# Designing a minibinder against an Ignavibacteria acid phosphatase

Target sequence: MKNLKNFFKQVFLTLNLYLLFSLLQISCSPALVNLDTAKDEVAKYYESGQYEEELTEIINDAKEKFSKVDITPNHAVVFDIDETALDNYSAIKRIGFGYDKKYWDEWLEKAEAPAIAKVKELYDFLLNKGFKIVFITGKTDYQYNSTIRNMKSAGYTKFDTIITRSKEEYKLKSAEYKANKRNELTRKGYTIIGCVGDQLTDCVGGNCGIIIKLPNYLYLVE

Starting binder sequence: MKSLLDLTLEELREFKKEVLAQARAYAKAKGFDPDEEDELLRENERFVNFLMAIAYNREEREKR

Structure prediction before any mutation:
Amino acid sequence: MKNLKNFFKQVFLTLNLYLLFSLLQISCSPALVNLDTAKDEVAKYYESGQYEEELTEIINDAKEKFSKVDITPNHAVVFDIDETALDNYSAIKRIGFGYDKKYWDEWLEKAEAPAIAKVKELYDFLLNKGFKIVFITGKTDYQYNSTIRNMKSAGYTKFDTIITRSKEEYKLKSAEYKANKRNELTRKGYTIIGCVGDQLTDCVGGNCGIIIKLPNYLYLVE
Amino acid sequence: MKSLLDLTLEELREFKKEVLAQARAYAKAKGFDPDEEDELLRENERFVNFLMAIAYNREEREKR
Repeated sequence: MKNLKNFFKQVFLTLNLYLLFSLLQISCSPALVNLDTAKDEVAKYYESGQYEEELTEIINDAKEKFSKVDITPNHAVVFDIDETALDNYSAIKRIGFGYDKKYWDEWLEKAEAPAIAKVKELYDFLLNKGFKIVFITGKTDYQYNSTIRNMKSAGYTKFDTIITRSKEEYKLKSAEYKANKRNELTRKGYTIIGCVGDQLTDCVGGNCGIIIKLPNYLYLVE
Repeated sequence: MKSLLDLTLEELREFKKEVLAQARAYAKAKGFDPDEEDELLRENERFVNFLMAIAYNREEREKR
């Protein structure tokens, strides 16, 4: 079964590469897309200090905005996990900024993604101010236990809940899933005063409060 | 001459729809369920999502 699945994978990838090449040739003989150059520029953004500088500016602004909030006991801030609380950059770079299911599942099971340091700083600041913290992630219910282990090992040890995505919710668009979960939290008595995420889908659909959008040059979800 | 790195975010949205539709049609023709999380469909989607991240961030910088 494994060898047959690998054979179909190779045939399918070849067909997709052919289709991509054909689309590039529609108008004229194209210069080939240099994906290595694009990957090098993304790596430079993350490794040169640019990413850290951009995060620092965003997080300092976020702290100022939240410092002006008159806190009540039910005020909560919602965080995404991947590329927000946890840094998967080394794994994503290792697989060439693509996807390898076996490698990715093993990475998640190891629960070794470090905290994104500036986001951890905001998390600590919010806890010290008395805000409640909730995480809403697109990770599945099957990944709940490994996610809890990783959040603990990365130093995210105090929060009200971590919400994962059920299989029944896979039919929803990401923004709808995230908005539905925030609405459920408000029905439970939370006032969501802020949302922190790397995707616009973390930040739309109501019940967001102060929106803290983090950069992500690795992938866009819509 | 136009490379995938030169496409706008809107052009990449259309490209994504076509790539995923072709991938689903291929999976169905081979007897795979395209509604299961097929590794090959995920690989194609991630590739386009990477291109879209590049285009999105370029266009946001241009607005500033």

Every structure and every effect on binding described here is computed, not measured.

## Q22A + Y26E

What happens when the binder's first helix takes Q22A + Y26E?

Prediction: Affinity is expected to rise, and this variant becomes the reference. Tyr26 rests against the target's Phe12, whereas Glu26 has no steady partner and Ala22 only grazes that ring. The binder shifts: Leu40 leaves Phe12, while Glu18 meets target Phe8 and Phe47 meets target Leu15. The smaller side chains may allow a better overall fit.

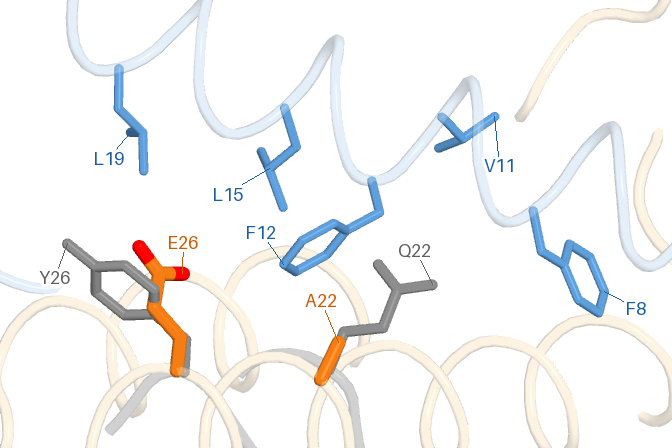
Q22A + Y26E near target Phe8, Phe12 and Leu15, with old side chains gray, new ones orange and target residues blue. Only one of the repeated predictions is pictured each time, with dashes for its possible hydrogen bonds; the discussion ignores those that don't recur across predictions.

## S3E + L7F + F50Y

How does the binder respond to S3E + L7F + F50Y?

Prediction: The combination is predicted to be very harmful, and the reference stays. The variant cannot be placed reliably. Ser3 and Leu7 hardly touch the target, but Phe50, in the second helix, lies against target Leu35, Lys39, Val42, Phe97 and Leu218. A hydroxyl may suit this greasy pocket poorly, though the other swaps could contribute.

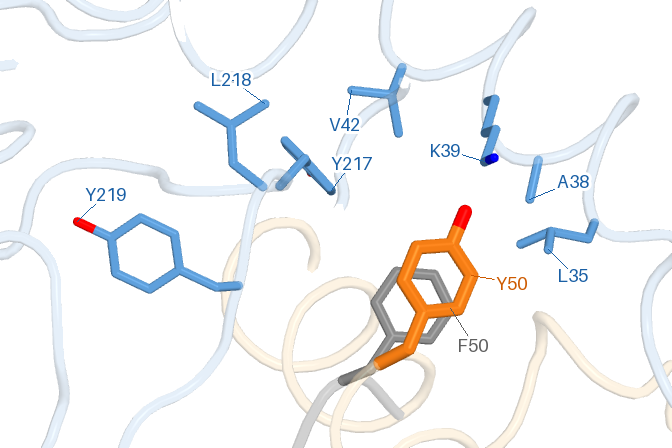
F50Y with target Leu35, Val42 and Leu218.

## V19N + R61V

What follows from V19N + R61V?

Prediction: Predicted affinity falls sharply, so both swaps are dropped. No trustworthy pose emerges. In the reference, Val19 covers target Phe12 and Arg61 hydrogen-bonds to target Tyr217. Asparagine is a polar partner for an aromatic ring, and valine's side chain cannot hydrogen-bond, so either could be responsible.

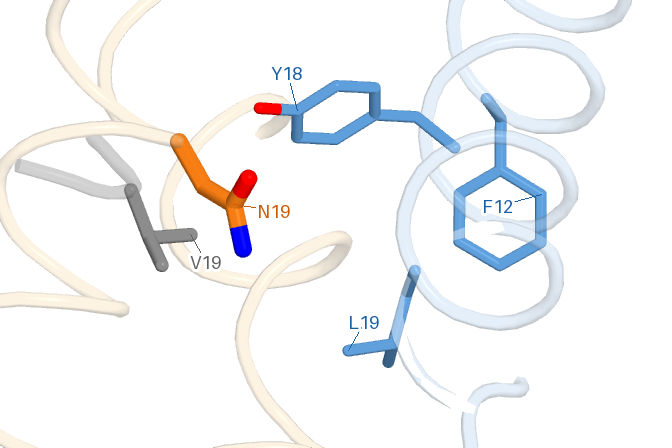
V19N with target Phe12, Tyr18 and Leu19.

## E11R + E39R + M52D

What do the charge changes E11R + E39R + M52D do?

Prediction: They are predicted to be strongly harmful and are discarded. The binder's placement becomes uncertain. Glu11 only brushes target Phe8, and Glu39 sits near the like-charged target Asp100. Met52 lies on target Leu220 and Glu222, where aspartate would put one acid beside another and remove hydrophobic cover, a plausible cause.

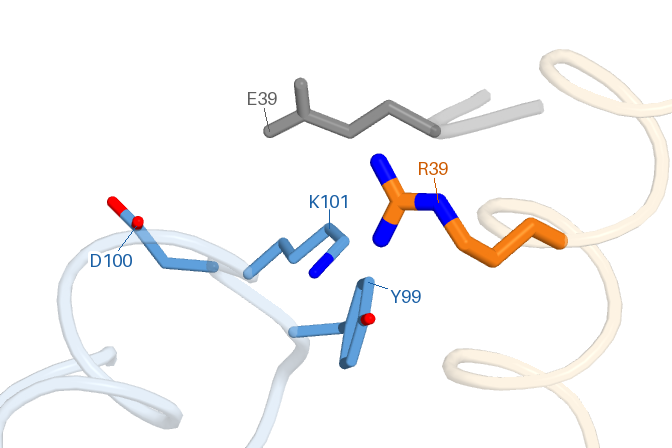
E39R overlaid on the reference pose, beside target Tyr99, Asp100 and Lys101.

## M1R + F50L

How does M1R + F50L fare?

Prediction: Predicted affinity drops steeply, leaving the reference in place. The model finds no convincing arrangement. Met1 merely skims target Ala31, so suspicion falls on Phe50. Leucine is hydrophobic too, but its shorter, branched shape may fit the pocket badly. The effect of Arg1 cannot be separated out.

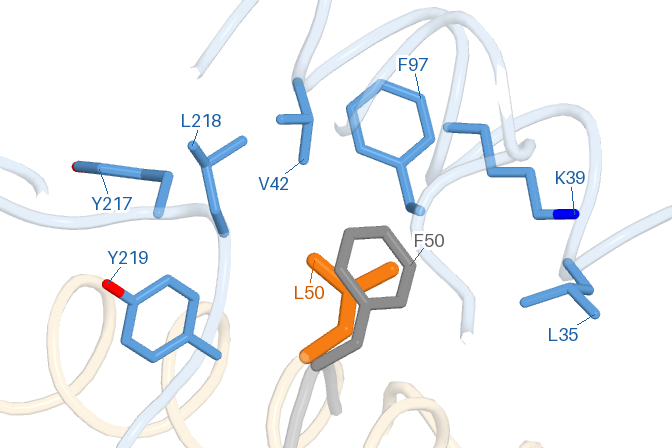
F50L overlaid on the reference pose, among target Leu35, Val42, Phe97 and Leu218.

## L5E + L40Q

What if two leucines turn polar, in L5E + L40Q?

Prediction: The pair is predicted to be harmful and is not kept. Leu5, in the binder's opening loop, rests on target Asn34 and Ala38. Glu5 touches Thr37 and hydrogen-bonds to the Ala38 backbone, but also approaches the target's Glu41, and repulsion may outweigh the new bond. Position 40 makes only light contact either way. The pose shifts, bringing Phe15 onto target Leu20 and Leu24 but pulling Glu18, Arg46 and Phe47 off target Phe8, Gly98 and Leu15, respectively.

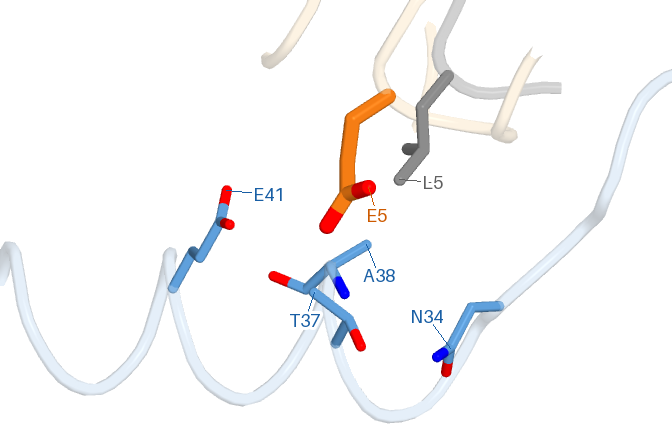
L5E with target Asn34, Thr37, Ala38 and Glu41.

## E39Q + E43K

What is the effect of E39Q + E43K in the second helix?

Prediction: Predicted affinity rises, making this variant the reference. Gln39 removes the like-charge pairing of Glu39 with target Asp100 and lightly touches target Tyr99 and Lys101. Lys43 leans on Tyr99, as Glu43 does. Less negative charge near this loop probably helps, although the earlier variant carrying Arg39 suggests that this cannot offset every other change.

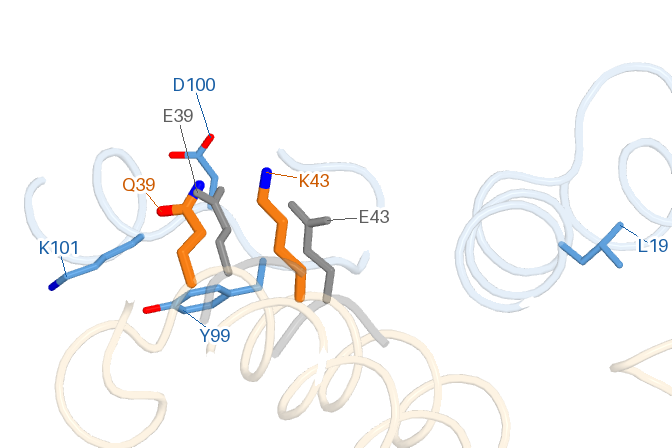
E39Q + E43K beside target Tyr99, Asp100 and Lys101.

## R24K

Does R24K, in the first helix, matter?

Prediction: The swap is predicted to be helpful and joins the reference. Neither Arg24 nor Lys24 touches the target steadily. Binder Gln39 settles against target Lys101, but the contacts offer no clear explanation for the gain.

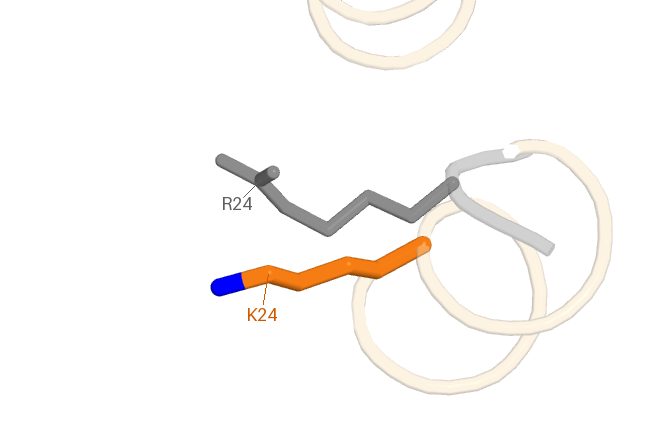
R24K, with no target residue close enough to be drawn.

## F47H + F50M + Y56F

What comes of changing three aromatic residues, with F47H + F50M + Y56F?

Prediction: Predicted affinity rises, and the reference takes all three swaps. His47 keeps Phe47's contact with target Leu35, gives up Leu15, touches Gly98 and hydrogen-bonds to the Gly96 backbone. Flexible Met50 keeps the pocket contacts of Phe50 and adds target Ala38. Phe56 covers target Leu200 and Leu220, as Tyr56 does.

Elsewhere, binder Leu4 gains a backbone hydrogen bond to target Asn34 and Leu5 reaches target Thr37, while Gln39 loses its packing on Lys101, and Lys43 and Arg46 leave Tyr99. A polar ring beside exposed backbone and an adaptable pocket residue could both help, but neither is tested alone.

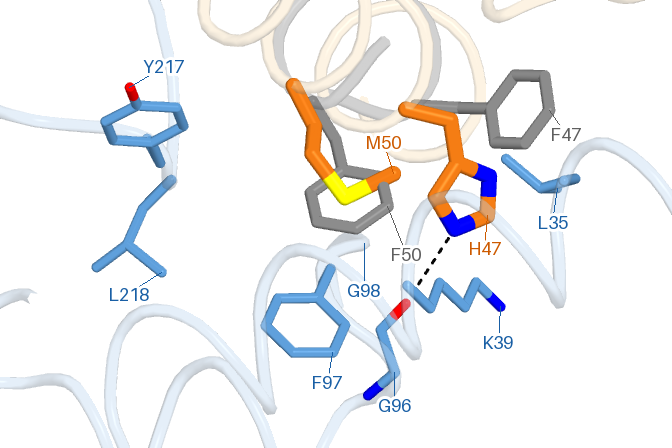
F47H + F50M with target Leu35, Gly96, Phe97 and Leu218.

## L5F + R13D

Where does L5F + R13D lead?

Prediction: Predicted affinity falls a long way, and the reference stands. Phe5 loses Leu5's hold on target Thr37 and Ala38. Arg13 forms a salt bridge with target Glu222, whereas Asp13 faces it with a like charge. The binder moves, Leu9 and Met52 lose target Leu220 and Glu222, and Leu4 loses its bond to Asn34. A new salt bridge from Arg64 to target Glu54 apparently cannot compensate.

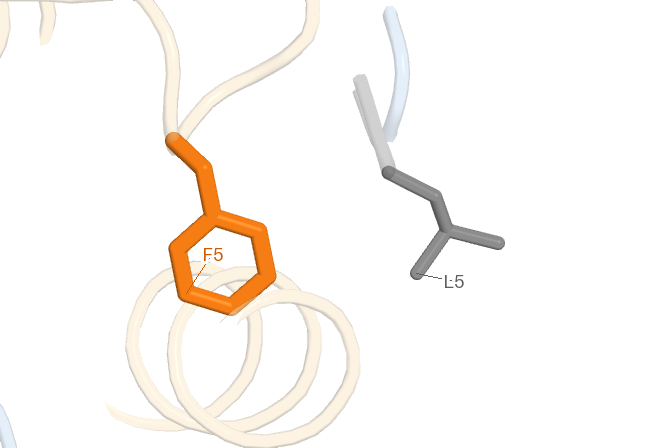
L5F with the old binder overlaid on the new pose and no target residue close enough to be drawn.

## E18Q + M50A

What does E18Q + M50A do?

Prediction: This pair is predicted to be severely harmful and is set aside. Gln18 loses Glu18's salt bridge with target Lys5. Ala50 gives up Met50's pocket contacts and only grazes target Tyr217, Leu218 and Tyr219, probably leaving a cavity. Binder Leu4 and Gln39 also lose hydrogen bonds to the target. Both swaps may share the cost.

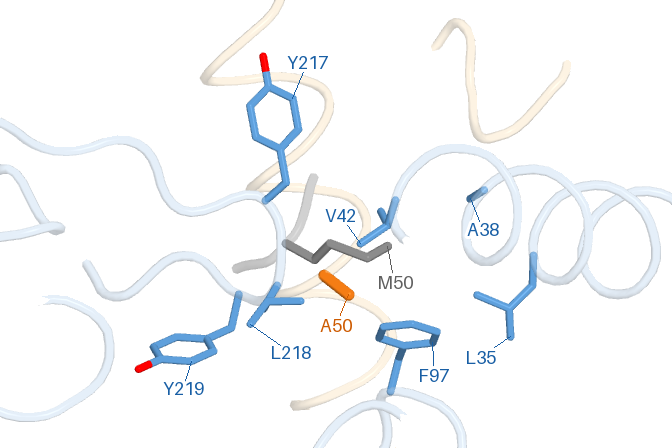
M50A among target Ala38, Val42, Phe97 and Leu218.

## N49S

How does N49S affect the second helix's contacts?

Prediction: The swap is predicted to be harmless, but without a clear gain Asn49 stays. Both residues touch target Tyr219 and hydrogen-bond to the Leu220 backbone. Asn49 does so through its own backbone, which may explain the tolerance. Nearby, binder Met50, Met52 and Ala53 lose some packing at little apparent cost.

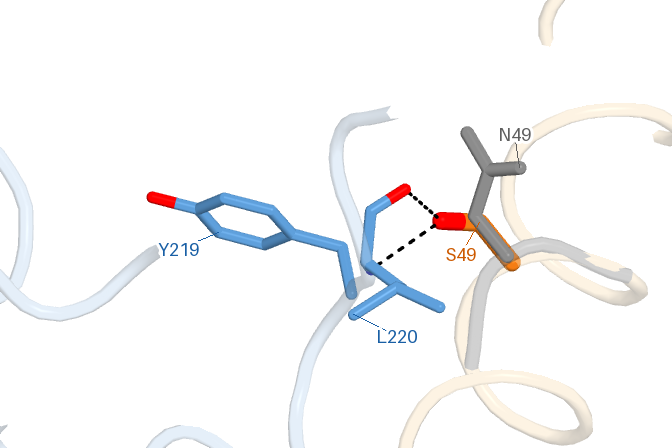
N49S beside target Tyr219 and Leu220.

## N57H

What changes with N57H?

Prediction: Predicted affinity holds about level, and the reference keeps Asn57. Histidine preserves the hydrogen bond to the target's Asn216 backbone and the contact with Tyr217, so it seems to do the same job. Its added contact with target Pro215 brings no evident benefit.

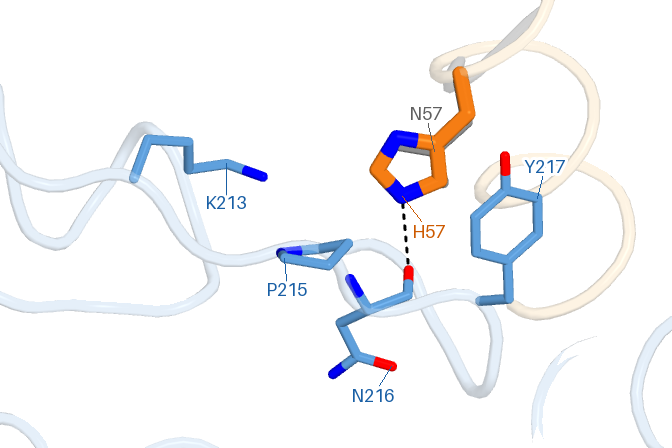
N57H with target Pro215, Asn216 and Tyr217.

## R42Q + F56K + N57W

What results from R42Q + F56K + N57W?

Prediction: A large fall in predicted affinity leaves the reference unchanged. The variant has no dependable pose. In the reference, Arg42 rests on target Tyr99. Lys56 would bring charge to target Leu200 and Leu220, and Trp57 may be too bulky where asparagine and histidine both fit. Any of the three could contribute.

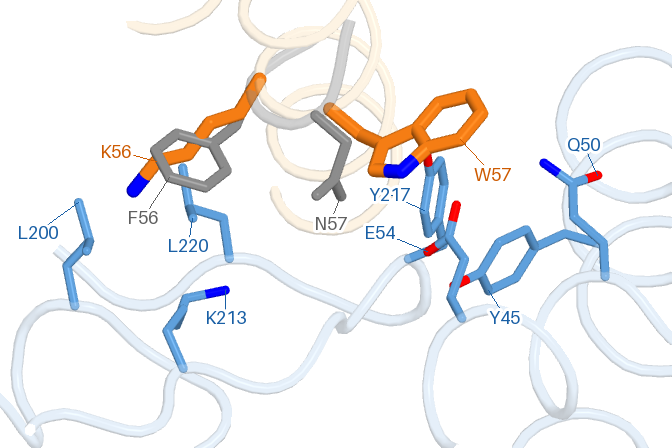
F56K + N57W overlaid on the reference pose, near target Leu200, Tyr217 and Leu220.

## L4V + A53K

How does the interface take L4V + A53K?

Prediction: The swaps are predicted to be highly harmful, and neither is retained. The model cannot settle on a placement. Leu4 reaches target Phe7, Val11 and Asn34, which shorter valine may not manage. Ala53 nestles against target Tyr217, Tyr219 and Leu220, probably leaving little room for a long, charged lysine.

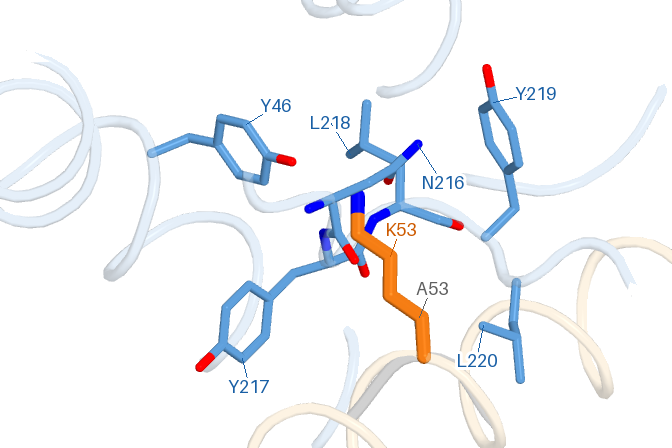
A53K overlaid on the reference pose, against target Tyr217, Tyr219 and Leu220.

## E18D + V19I + M50R

What happens with E18D + V19I + M50R?

Prediction: Predicted affinity falls heavily, so the reference remains. No reliable complex is modelled. Arg50 would put a charge in the largely hydrophobic pocket, the likeliest problem. Shorter Asp18 might also miss target Lys5, and Ile19 might crowd target Phe12.

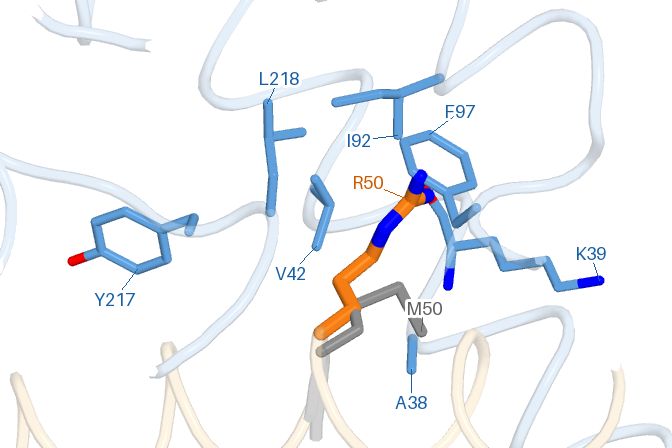
M50R overlaid on the reference pose, among target Val42, Phe97 and Leu218.

## What this target wants

The best design carries Q22A + R24K + Y26E + E39Q + E43K + F47H + F50M + Y56F. Its predicted affinity is far above that of the starting binder, and its interface is modelled with confidence.

Final sequence: MKSLLDLTLEELREFKKEVLAAAKAEAKAKGFDPDEEDQLLRKNERHVNMLMAIAFNREEREKR

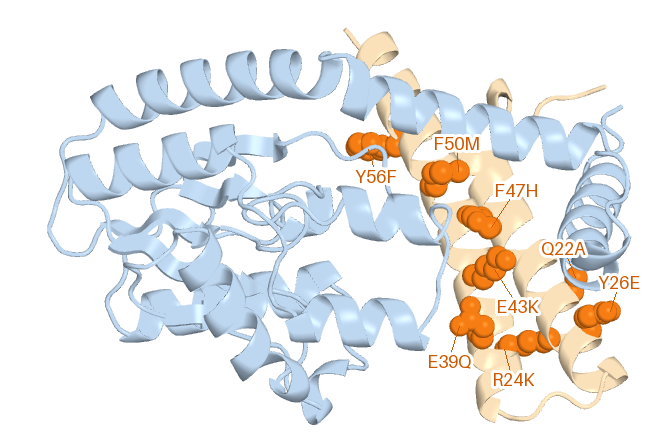
The final complex, with the target pale blue, the binder pale orange and the side chains that differ from the start as orange spheres.

Most swaps come in groups, so advice on single positions is largely inference. The predictions favor an interface centered on the binder's second helix: methionine or phenylalanine at 50 in the pocket around target Val42, Phe97 and Leu218, a small Ala53, and hydrophobic residues at 52 and 56 over target Leu220. Hydrogen bonds to the target's backbone come from Gln39, His47, Asn49 and Asn57, with serine tolerated at 49 and histidine at 57. Arg61 bonds to target Tyr217.

Toward the binder's N-terminus, the predictions favor leucines at 4 and 5, small nonpolar residues at 19 and 22 against target Phe12, and salt bridges from Arg13 and Glu18 to target Glu222 and Lys5. They disfavor acids near the target's Glu41, Asp100 and Glu222, charge at binder positions 50, 52, 53 and 56, and tyrosine, leucine or alanine at 50.